Swaps at the interface between a nanobody and a chagasin-domain protein

A phenylalanine in a loop near the C-terminal end of the target gives this site its character: an aromatic side chain that a binder can surround with its own hydrophobic groups. The target is a proteinase inhibitor I42 chagasin domain-containing protein from Acetobacteraceae; chagasin-family proteins are known as inhibitors of cysteine proteases. The binder is a nanobody. Nothing described here was made or tested in a laboratory: the structures are computed, and every effect on binding is a prediction.

Target sequence: MKKLIVFLAIMIPNIAFADDGAITSKVNDTFNFELKSNPSTGYGWMIKKIPDNVVLFSMSYIPSKDCENGMAGCGGVERFYFKSIKAGSGKIELKYGRAFESLPKESTFKYVNVTK

Starting nanobody sequence: QVQLVESGGGLVQTGDSLRLSCAASGRSFFLGRMGWFRQAPGKERELVAAIYFNSRGAYYADFAKGRFTISRDNAKNMLYLRMSSLKPEDTAVYYCAAIPLFVGSSNSEDYFYWGQGTQVTVSS

Structure prediction before any mutation:
Amino acid sequence: MKKLIVFLAIMIPNIAFADDGAITSKVNDTFNFELKSNPSTGYGWMIKKIPDNVVLFSMSYIPSKDCENGMAGCGGVERFYFKSIKAGSGKIELKYGRAFESLPKESTFKYVNVTK
Amino acid sequence: QVQLVESGGGLVQTGDSLRLSCAASGRSFFLGRMGWFRQAPGKERELVAAIYFNSRGAYYADFAKGRFTISRDNAKNMLYLRMSSLKPEDTAVYYCAAIPLFVGSSNSEDYFYWGQGTQVTVSS
Repeated sequence: MKKLIVFLAIMIPNIAFADDGAITSKVNDTFNFELKSNPSTGYGWMIKKIPDNVVLFSMSYIPSKDCENGMAGCGGVERFYFKSIKAGSGKIELKYGRAFESLPKESTFKYVNVTK
Repeated sequence: QVQLVESGGGLVQTGDSLRLSCAASGRSFFLGRMGWFRQAPGKERELVAAIYFNSRGAYYADFAKGRFTISRDNAKNMLYLRMSSLKPEDTAVYYCAAIPLFVGSSNSEDYFYWGQGTQVTVSS
């Protein structure tokens, strides 16, 4: 019998959240997601478009644990809080860039499925 | 729809400190990032410092590091720039700027609010 692969214990949650899984929610429930950010570089997330089946009600910046240990130039995550208000599928469009410069053409999408 | 009004500029001497203020008013929504820019005569406008909504993330231009501190009071809708160890080369018009968390419904990637500016003059 082979030894367990430690590699399976290492999760890359930020990529998993960005790529494949649609967020599943019920009407009247809340959900959130996180995106990597380093505001010490002048970069930040901005919301371009929100579908009609969800509403944003809060956002936060959460520094990484390394920043709390006094590391300079470290980053964290921006967390976005939504409420599901109508059944259906939709996508949230976000852009990462410097707010006072031209934004990139590429967008990051968060897909949301809301059930009754 | 958001108005930004700067204040606190003036004439100071080399080595002095000065605090700039920016009052935000108008339609209520999250201002995701605010910042200070400056423009000296004959020069391009340049970013001085920027800060996130929660005041945890701040960015400084190299010339501002160690001398300038950006801060934000969300309860009062105020942005501040504390400038210390001022030099004649800091002489400029200083502008407050803001970007809402929502940058638009689809069509504009440069939806920014700007103040009118406040003059800072640093004499020898």

Residues are numbered sequentially along each chain, not by an antibody scheme. The phenylalanine is target Phe100. In the starting model, binder Phe37, Leu47, Ala97, Ile99 and Phe112 lay against it. Elsewhere, binder Tyr52 reached target Glu78, and the CDR3 residues Leu101 and Val103 paired backbone to backbone with target Ile47. Each step below was compared with the incumbent, the best design up to that point.

1. Step one combined three swaps: Arg33 to Tyr (CDR1), Ala58 to Tyr (CDR2) and Ala98 to Leu (CDR3). The way I see it, the trio was a predicted loss for binding, so the starting design remained the incumbent. Arg33 had lain against target Ala99, while Ala58 and Ala98 made only slight contact with the target. None of the three replacements could be placed reliably, so the model does not show which one did the harm.

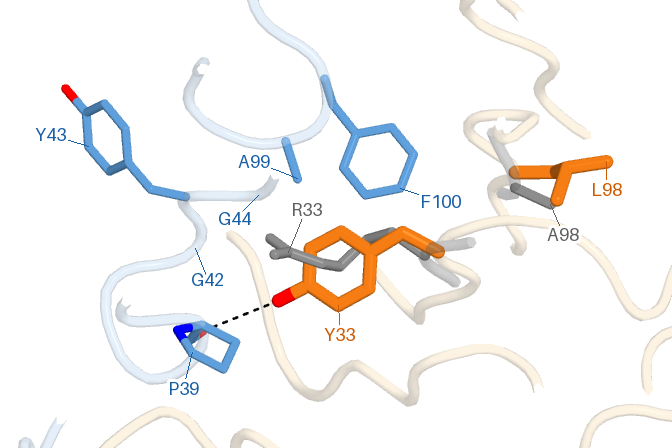
Close-up of Arg33 to Tyr and Ala98 to Leu, with the old side chains in gray, the new ones in orange and target residues including Ala99 and Phe100 in blue. Only one of the repeated predictions is pictured each time, with dashes for its possible hydrogen bonds; only those that persist from model to model count as bonds in the text.

2. Step two was a single swap, Arg33 to Glu. Predicted affinity stood below that of the incumbent, which was kept. Arg33 had rested on target Ala99; the glutamate had no dependable position. Reversing the charge probably suits this site poorly, since acidic Glu78 of the target is part of it.

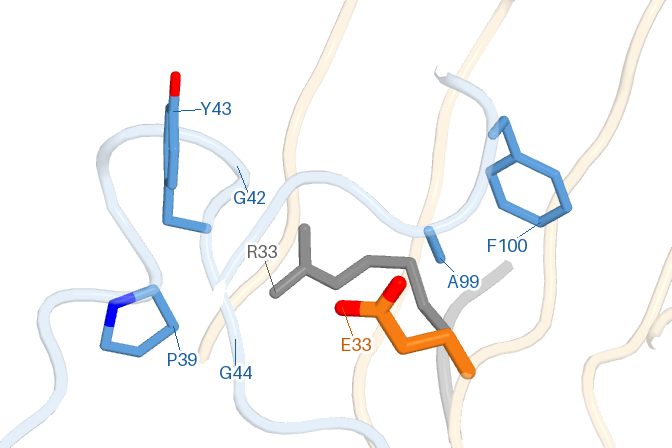
Close-up of Arg33 to Glu, with target residues including Pro39, Ala99 and Phe100.

3. Step three paired Tyr52 to His (CDR2) with Tyr111 to Arg (CDR3). For the binder in complex with the target, the double variant was predicted to enhance affinity by a wide margin, and both swaps were carried forward. His52 kept a hydrogen bond to target Glu78 but gave up the tyrosine's packing on Pro39. Arg111, where the tyrosine had made no steady contact, hydrogen-bonded to the backbone of target Ala99. Binder Arg33 also formed a salt bridge with Glu78, while Ala97 and Ile99 lost contact with Phe100. The added polar and charged contacts may explain the gain, but the two swaps cannot be separated.

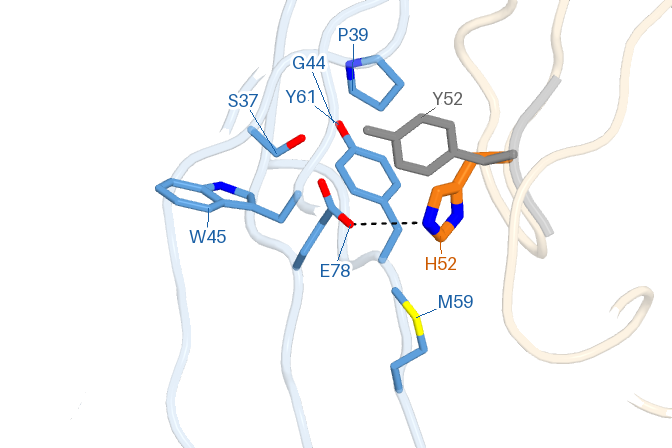
Close-up of Tyr52 to His, with target residues including Pro39 and Glu78.

4. Step four changed Arg33 to Gln, Arg56 to Leu and Tyr59 to Leu. The set was predicted to render the binder much less potent than the incumbent, which stayed. Arg33 had held its salt bridge with target Glu78, and Tyr59 had covered Ser40, Thr41, Gly42, Arg98 and Phe100; Arg56 had no steady contact to lose. All three new side chains were poorly defined. Losing a charge and an aromatic ring together is a likely cause, though their shares are unknown.

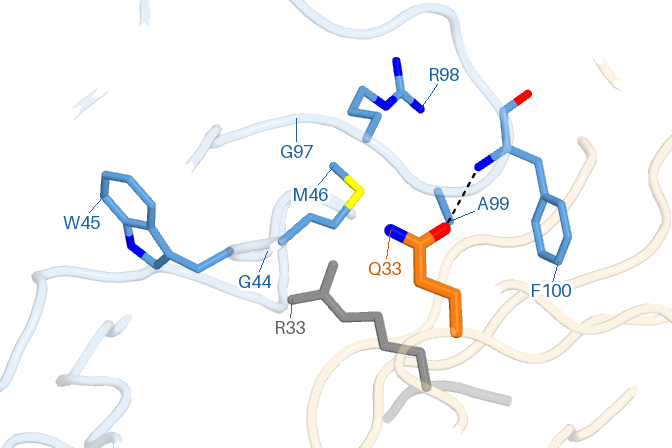
Close-up of Arg33 to Gln, with target residues including Gly44, Arg98 and Phe100.

5. Step five brought together Leu31 to Ile, Asn54 to Tyr and Arg111 to Ser. Our calculations indicated that the combination strongly disfavored complex formation, and the incumbent was retained. Tyr54 did pack on target Met59, where Asn54 had only grazed Tyr61. Ser111, however, lost the hydrogen bond to the backbone of Ala99, Ile31 made no steady contact, and Arg33 left Glu78 for Ala99. The lost polar contacts may have outweighed the new packing, but no single swap can be blamed.

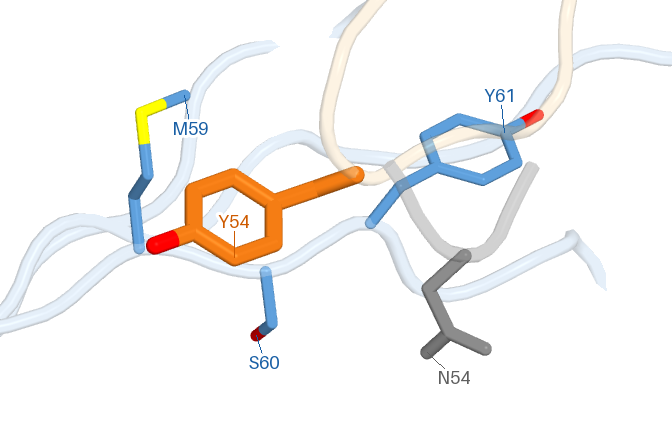
Close-up of Asn54 to Tyr, with target residues Met59, Ser60 and Tyr61.

6. Step six was His52 to Leu alone. The way I see it, this was a predicted gain for binding, and Leu52 entered the incumbent. The histidine's hydrogen bond to target Glu78 disappeared, and the leucine packed on Pro39 instead. A nonpolar side chain is probably the better match for that proline.

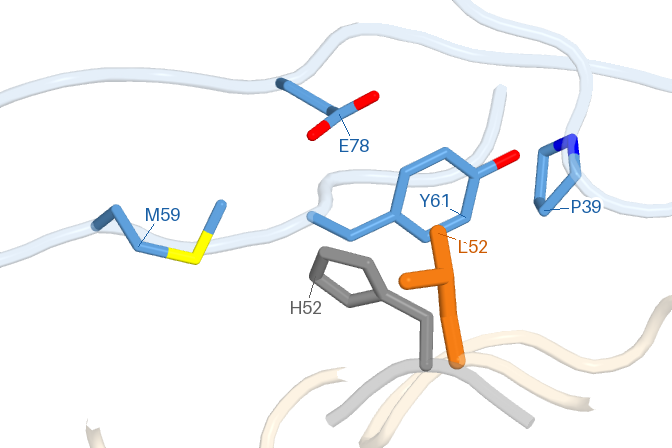
Close-up of His52 to Leu, with target residues including Pro39 and Glu78.

7. Step seven joined Asn54 to Tyr and Gly57 to Ile, both in CDR2, with Ser106 to Asp in CDR3. Predicted affinity stood far above that of the incumbent, and all three swaps were carried forward. Asn54 had lacked steady contact; Tyr54 packed on target Met59, Ser60 and Glu78 and hydrogen-bonded to Glu78. Ile57 covered Pro39, Ser40 and Tyr61, where glycine had merely grazed Ser40. Asp106 added only a slight contact with Leu103. Binder Arg33 now hydrogen-bonded to the backbone of Pro39 and Tyr43 and packed on Gly42. The larger CDR2 side chains probably helped, but the three effects were not separated.

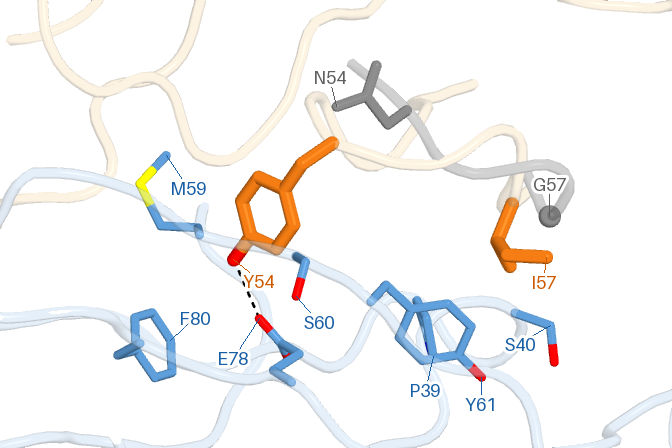
Close-up of Asn54 to Tyr and Gly57 to Ile, with the old binder laid onto the new pose and target residues including Pro39, Met59 and Glu78.

8. Step eight combined Tyr54 to Pro with Leu101 to Asn. For the binder in complex with the target, the double variant was predicted to reduce affinity sharply, leaving the incumbent unchanged. Pro54 still touched Met59, Ser60 and Glu78, and added Tyr61, but lost the hydrogen bond to Glu78. Asn101 kept its backbone pairing with Ile47 and its contact with Met59, but no longer packed on Phe80. The pose shifted, and Arg33 let go of Pro39, Gly42 and Tyr43. A polar asparagine probably fits poorly beside Met59 and Phe80, though the proline may share the blame.

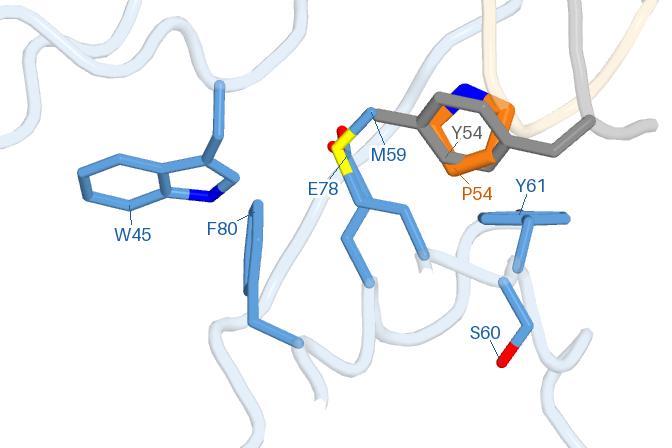
Close-up of Tyr54 to Pro, with target residues including Met59, Tyr61 and Glu78.

9. Step nine changed Phe30 to Ser, Arg33 to Thr and Val103 to Arg. These swaps were predicted to render the binder far less potent than the incumbent, which held its place. Phe30 had packed on target Leu56, Phe57 and Met59; Ser30 had no steady contact. Thr33 turned to Phe100. Val103 had packed on Met46, Lys48 and Leu103 and paired with the Ile47 backbone, whereas Arg103 hydrogen-bonded to the backbone of Pro51 and Val54. With the whole pose altered, the loss cannot be assigned to one position.

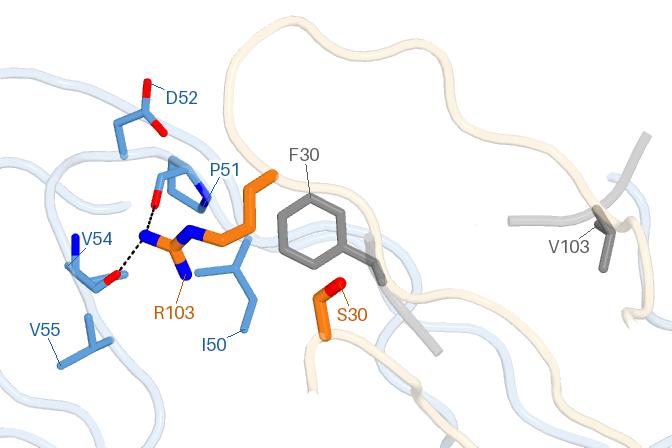
Close-up of Val103 to Arg and Phe30 to Ser, with the old binder laid onto the new pose and target residues including Pro51 and Val54.

10. Step ten was Arg33 to His alone. Our calculations indicated that it strongly disfavored complex formation, so Arg33 stayed. The arginine's hydrogen bonds to the backbone of target Pro39 and Tyr43 vanished along with its packing on Gly42, and His33 lay against Ala99. Leu52 also lost Tyr61. Histidine is shorter and usually uncharged, which probably makes it a weak substitute.

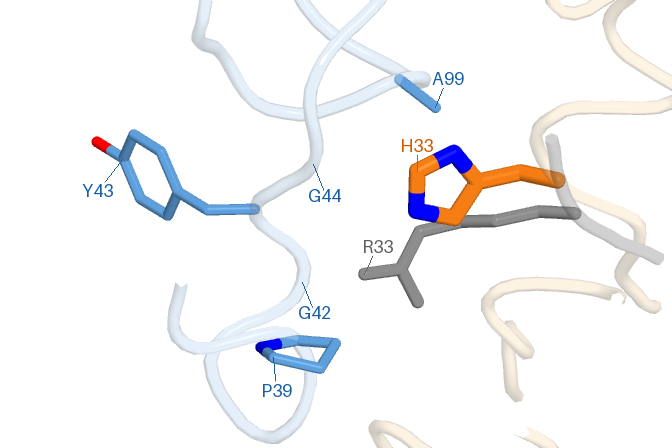
Close-up of Arg33 to His, with target residues including Pro39, Gly42, Tyr43 and Ala99.

11. Step eleven was Ser105 to Gly. The way I see it, this was a predicted non-event for binding, and the incumbent was left as it was. Ser105 had only brushed target Leu103; Gly105 brushed Leu103 and Lys48. A side chain contributing so little probably had little to lose.

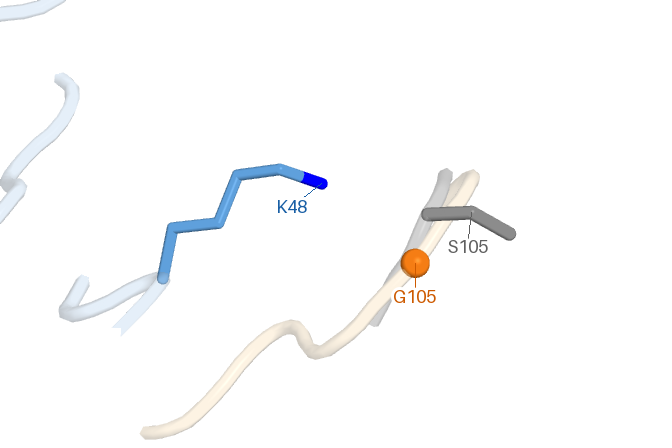
Close-up of Ser105 to Gly, with target residue Lys48.

12. Step twelve combined Phe30 to Ser, Leu52 to Asn and Phe112 to Glu. Predicted affinity stood far below that of the incumbent, which was kept. Ser30 lost the packing on Leu56, Phe57 and Met59, and Asn52 gave up Pro39 and Tyr61 for a slight touch on Glu78. Glu112 still lay against Phe100. The pose shifted, and Arg33 regained a salt bridge with Glu78 while losing its contacts at Pro39, Gly42 and Tyr43. Replacing three nonpolar side chains with polar ones probably weakened the hydrophobic contact, but their shares are unresolved.

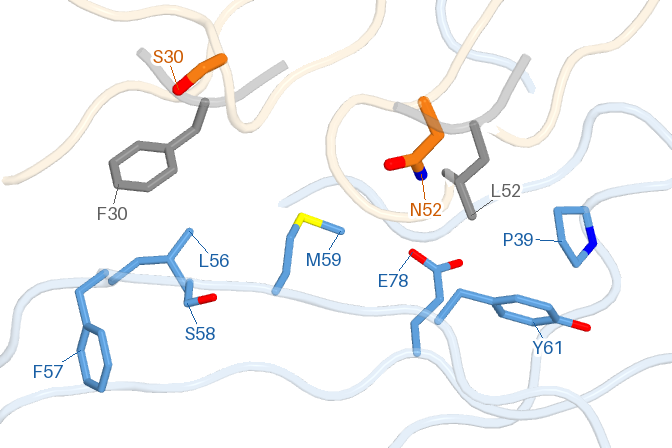
Close-up of Leu52 to Asn and Phe30 to Ser, with target residues including Pro39, Leu56 and Met59.

13. Step thirteen paired Ile57 to Ala with Leu101 to Phe. For the binder in complex with the target, the double variant was predicted to reduce affinity greatly, and neither swap was kept. Ala57 held on to Pro39 but lost Ser40 and Tyr61. Phe101 retained the leucine's contacts and added Leu56, while binder Phe30 lost Leu56 and Arg33 lost Pro39 and Gly42. The bulkier ring may have disturbed its neighbors, although the smaller residue at 57 could also be responsible.

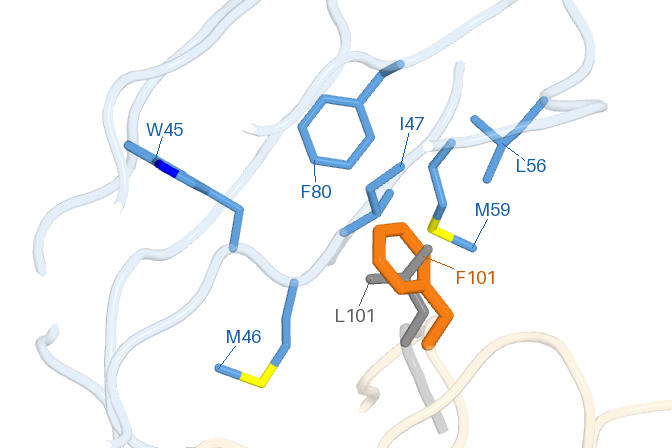
Close-up of Leu101 to Phe, with target residues including Ile47, Leu56, Met59 and Phe80.

14. Step fourteen changed Tyr54 to Met, Ser55 to Gly and Tyr59 to Pro. The set was predicted to render the binder much less potent than the incumbent, which remained. Met54 kept only Met59, losing Ser60 and both the packing and the hydrogen bond at Glu78. Gly55 lost Tyr61, and Pro59 touched only Thr41 of the five residues Tyr59 had covered. The pose shifted and Arg33 left its backbone partners. Losing two aromatic residues probably contributed, but the swaps were not tested apart.

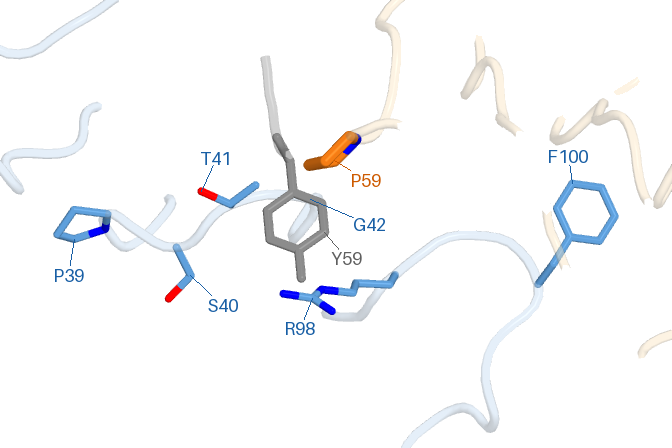
Close-up of Tyr59 to Pro, with target residues including Thr41, Arg98 and Phe100.

15. Step fifteen was Tyr59 to Met alone. Our calculations indicated that it strongly disfavored complex formation, and Tyr59 was retained. The tyrosine had spanned Ser40, Thr41, Gly42, Arg98 and Phe100, whereas the methionine could not be positioned with any certainty. Methionine is nonpolar and fairly large, so the missing aromatic ring or hydroxyl probably matters more than bulk.

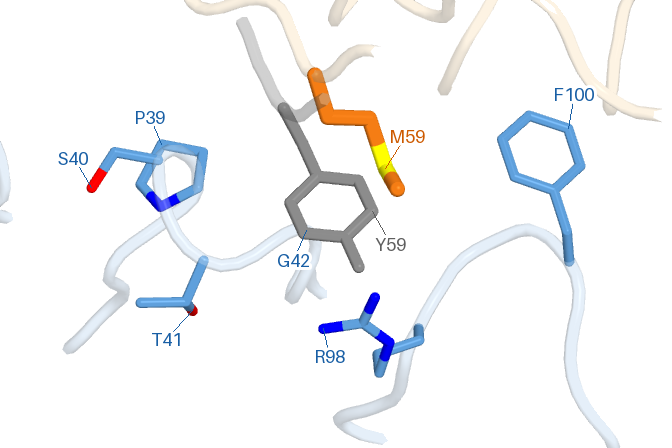
Close-up of Tyr59 to Met, with target residues including Ser40, Thr41, Arg98 and Phe100.

16. Step sixteen combined Arg33 to Thr with Gly104 to Glu. The way I see it, the pair was a severe predicted loss for binding, and the incumbent stood. Thr33 lost the hydrogen bonds to the backbone of Pro39 and Tyr43 and settled on Ala99. Glu104 lost the hydrogen bond that the Gly104 backbone had made to Lys48, keeping only a light touch there. A new salt bridge between Asp106 and target Lys95 did not compensate. Threonine is probably too short and lacks the needed charge, but Glu104 may have added to the damage.

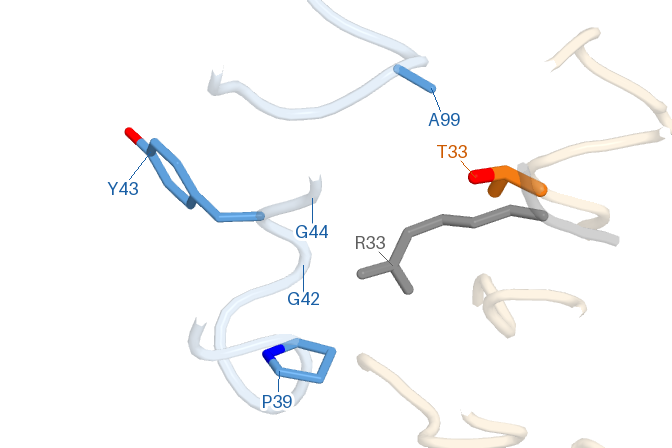
Close-up of Arg33 to Thr, with target residues including Pro39, Gly42, Tyr43 and Ala99.

The best design overall was the one reached at step seven, predicted to bind far better than the start. It differs by Tyr52 to Leu, Asn54 to Tyr, Gly57 to Ile, Ser106 to Asp and Tyr111 to Arg.

Final nanobody sequence: QVQLVESGGGLVQTGDSLRLSCAASGRSFFLGRMGWFRQAPGKERELVAAILFYSRIAYYADFAKGRFTISRDNAKNMLYLRMSSLKPEDTAVYYCAAIPLFVGSDNSEDRFYWGQGTQVTVSS

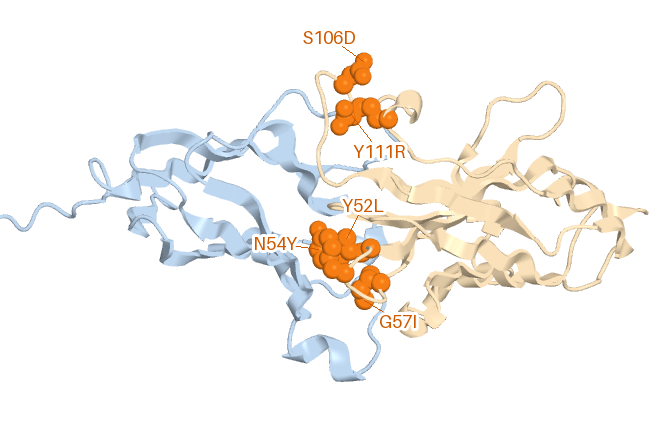
The whole final complex, with the target in pale blue, the binder in pale orange and the side chains that differ from the start as orange spheres.

What this target wants, as far as the predictions go, is clearest at three binder positions. Position 33 favors arginine, long and positively charged: Glu and His each failed alone, and Tyr, Gln and Thr failed in combinations. Position 59 favors tyrosine across Ser40 to Gly42, Arg98 and Phe100; Met failed alone, Leu and Pro in company. Position 52 favors leucine against Pro39, which improved on histidine in a direct comparison.

Other preferences are less certain because swaps came together. Tyr54, beside Met59 and Glu78, belonged to one large gain and one large loss, and replacing it with Pro or Met accompanied losses. Ile57 looks useful over Pro39, Ser40 and Tyr61. Phe30, Leu101 and Val103 appear to want to stay nonpolar, and at 101 extra bulk is also suspect. Arg111 and Asp106 arrived with gains, but their own contributions are unknown. Position 105 tolerates glycine.

The predictions therefore favor keeping Arg33 and Tyr59, setting nonpolar side chains against Pro39 and the Leu56 to Met59 strand, and preserving the CDR3 backbone pairing with Ile47. They advise against an acidic or shortened residue at 33, a nonaromatic one at 59, and, more tentatively, polar replacements at 30, 52 and 101.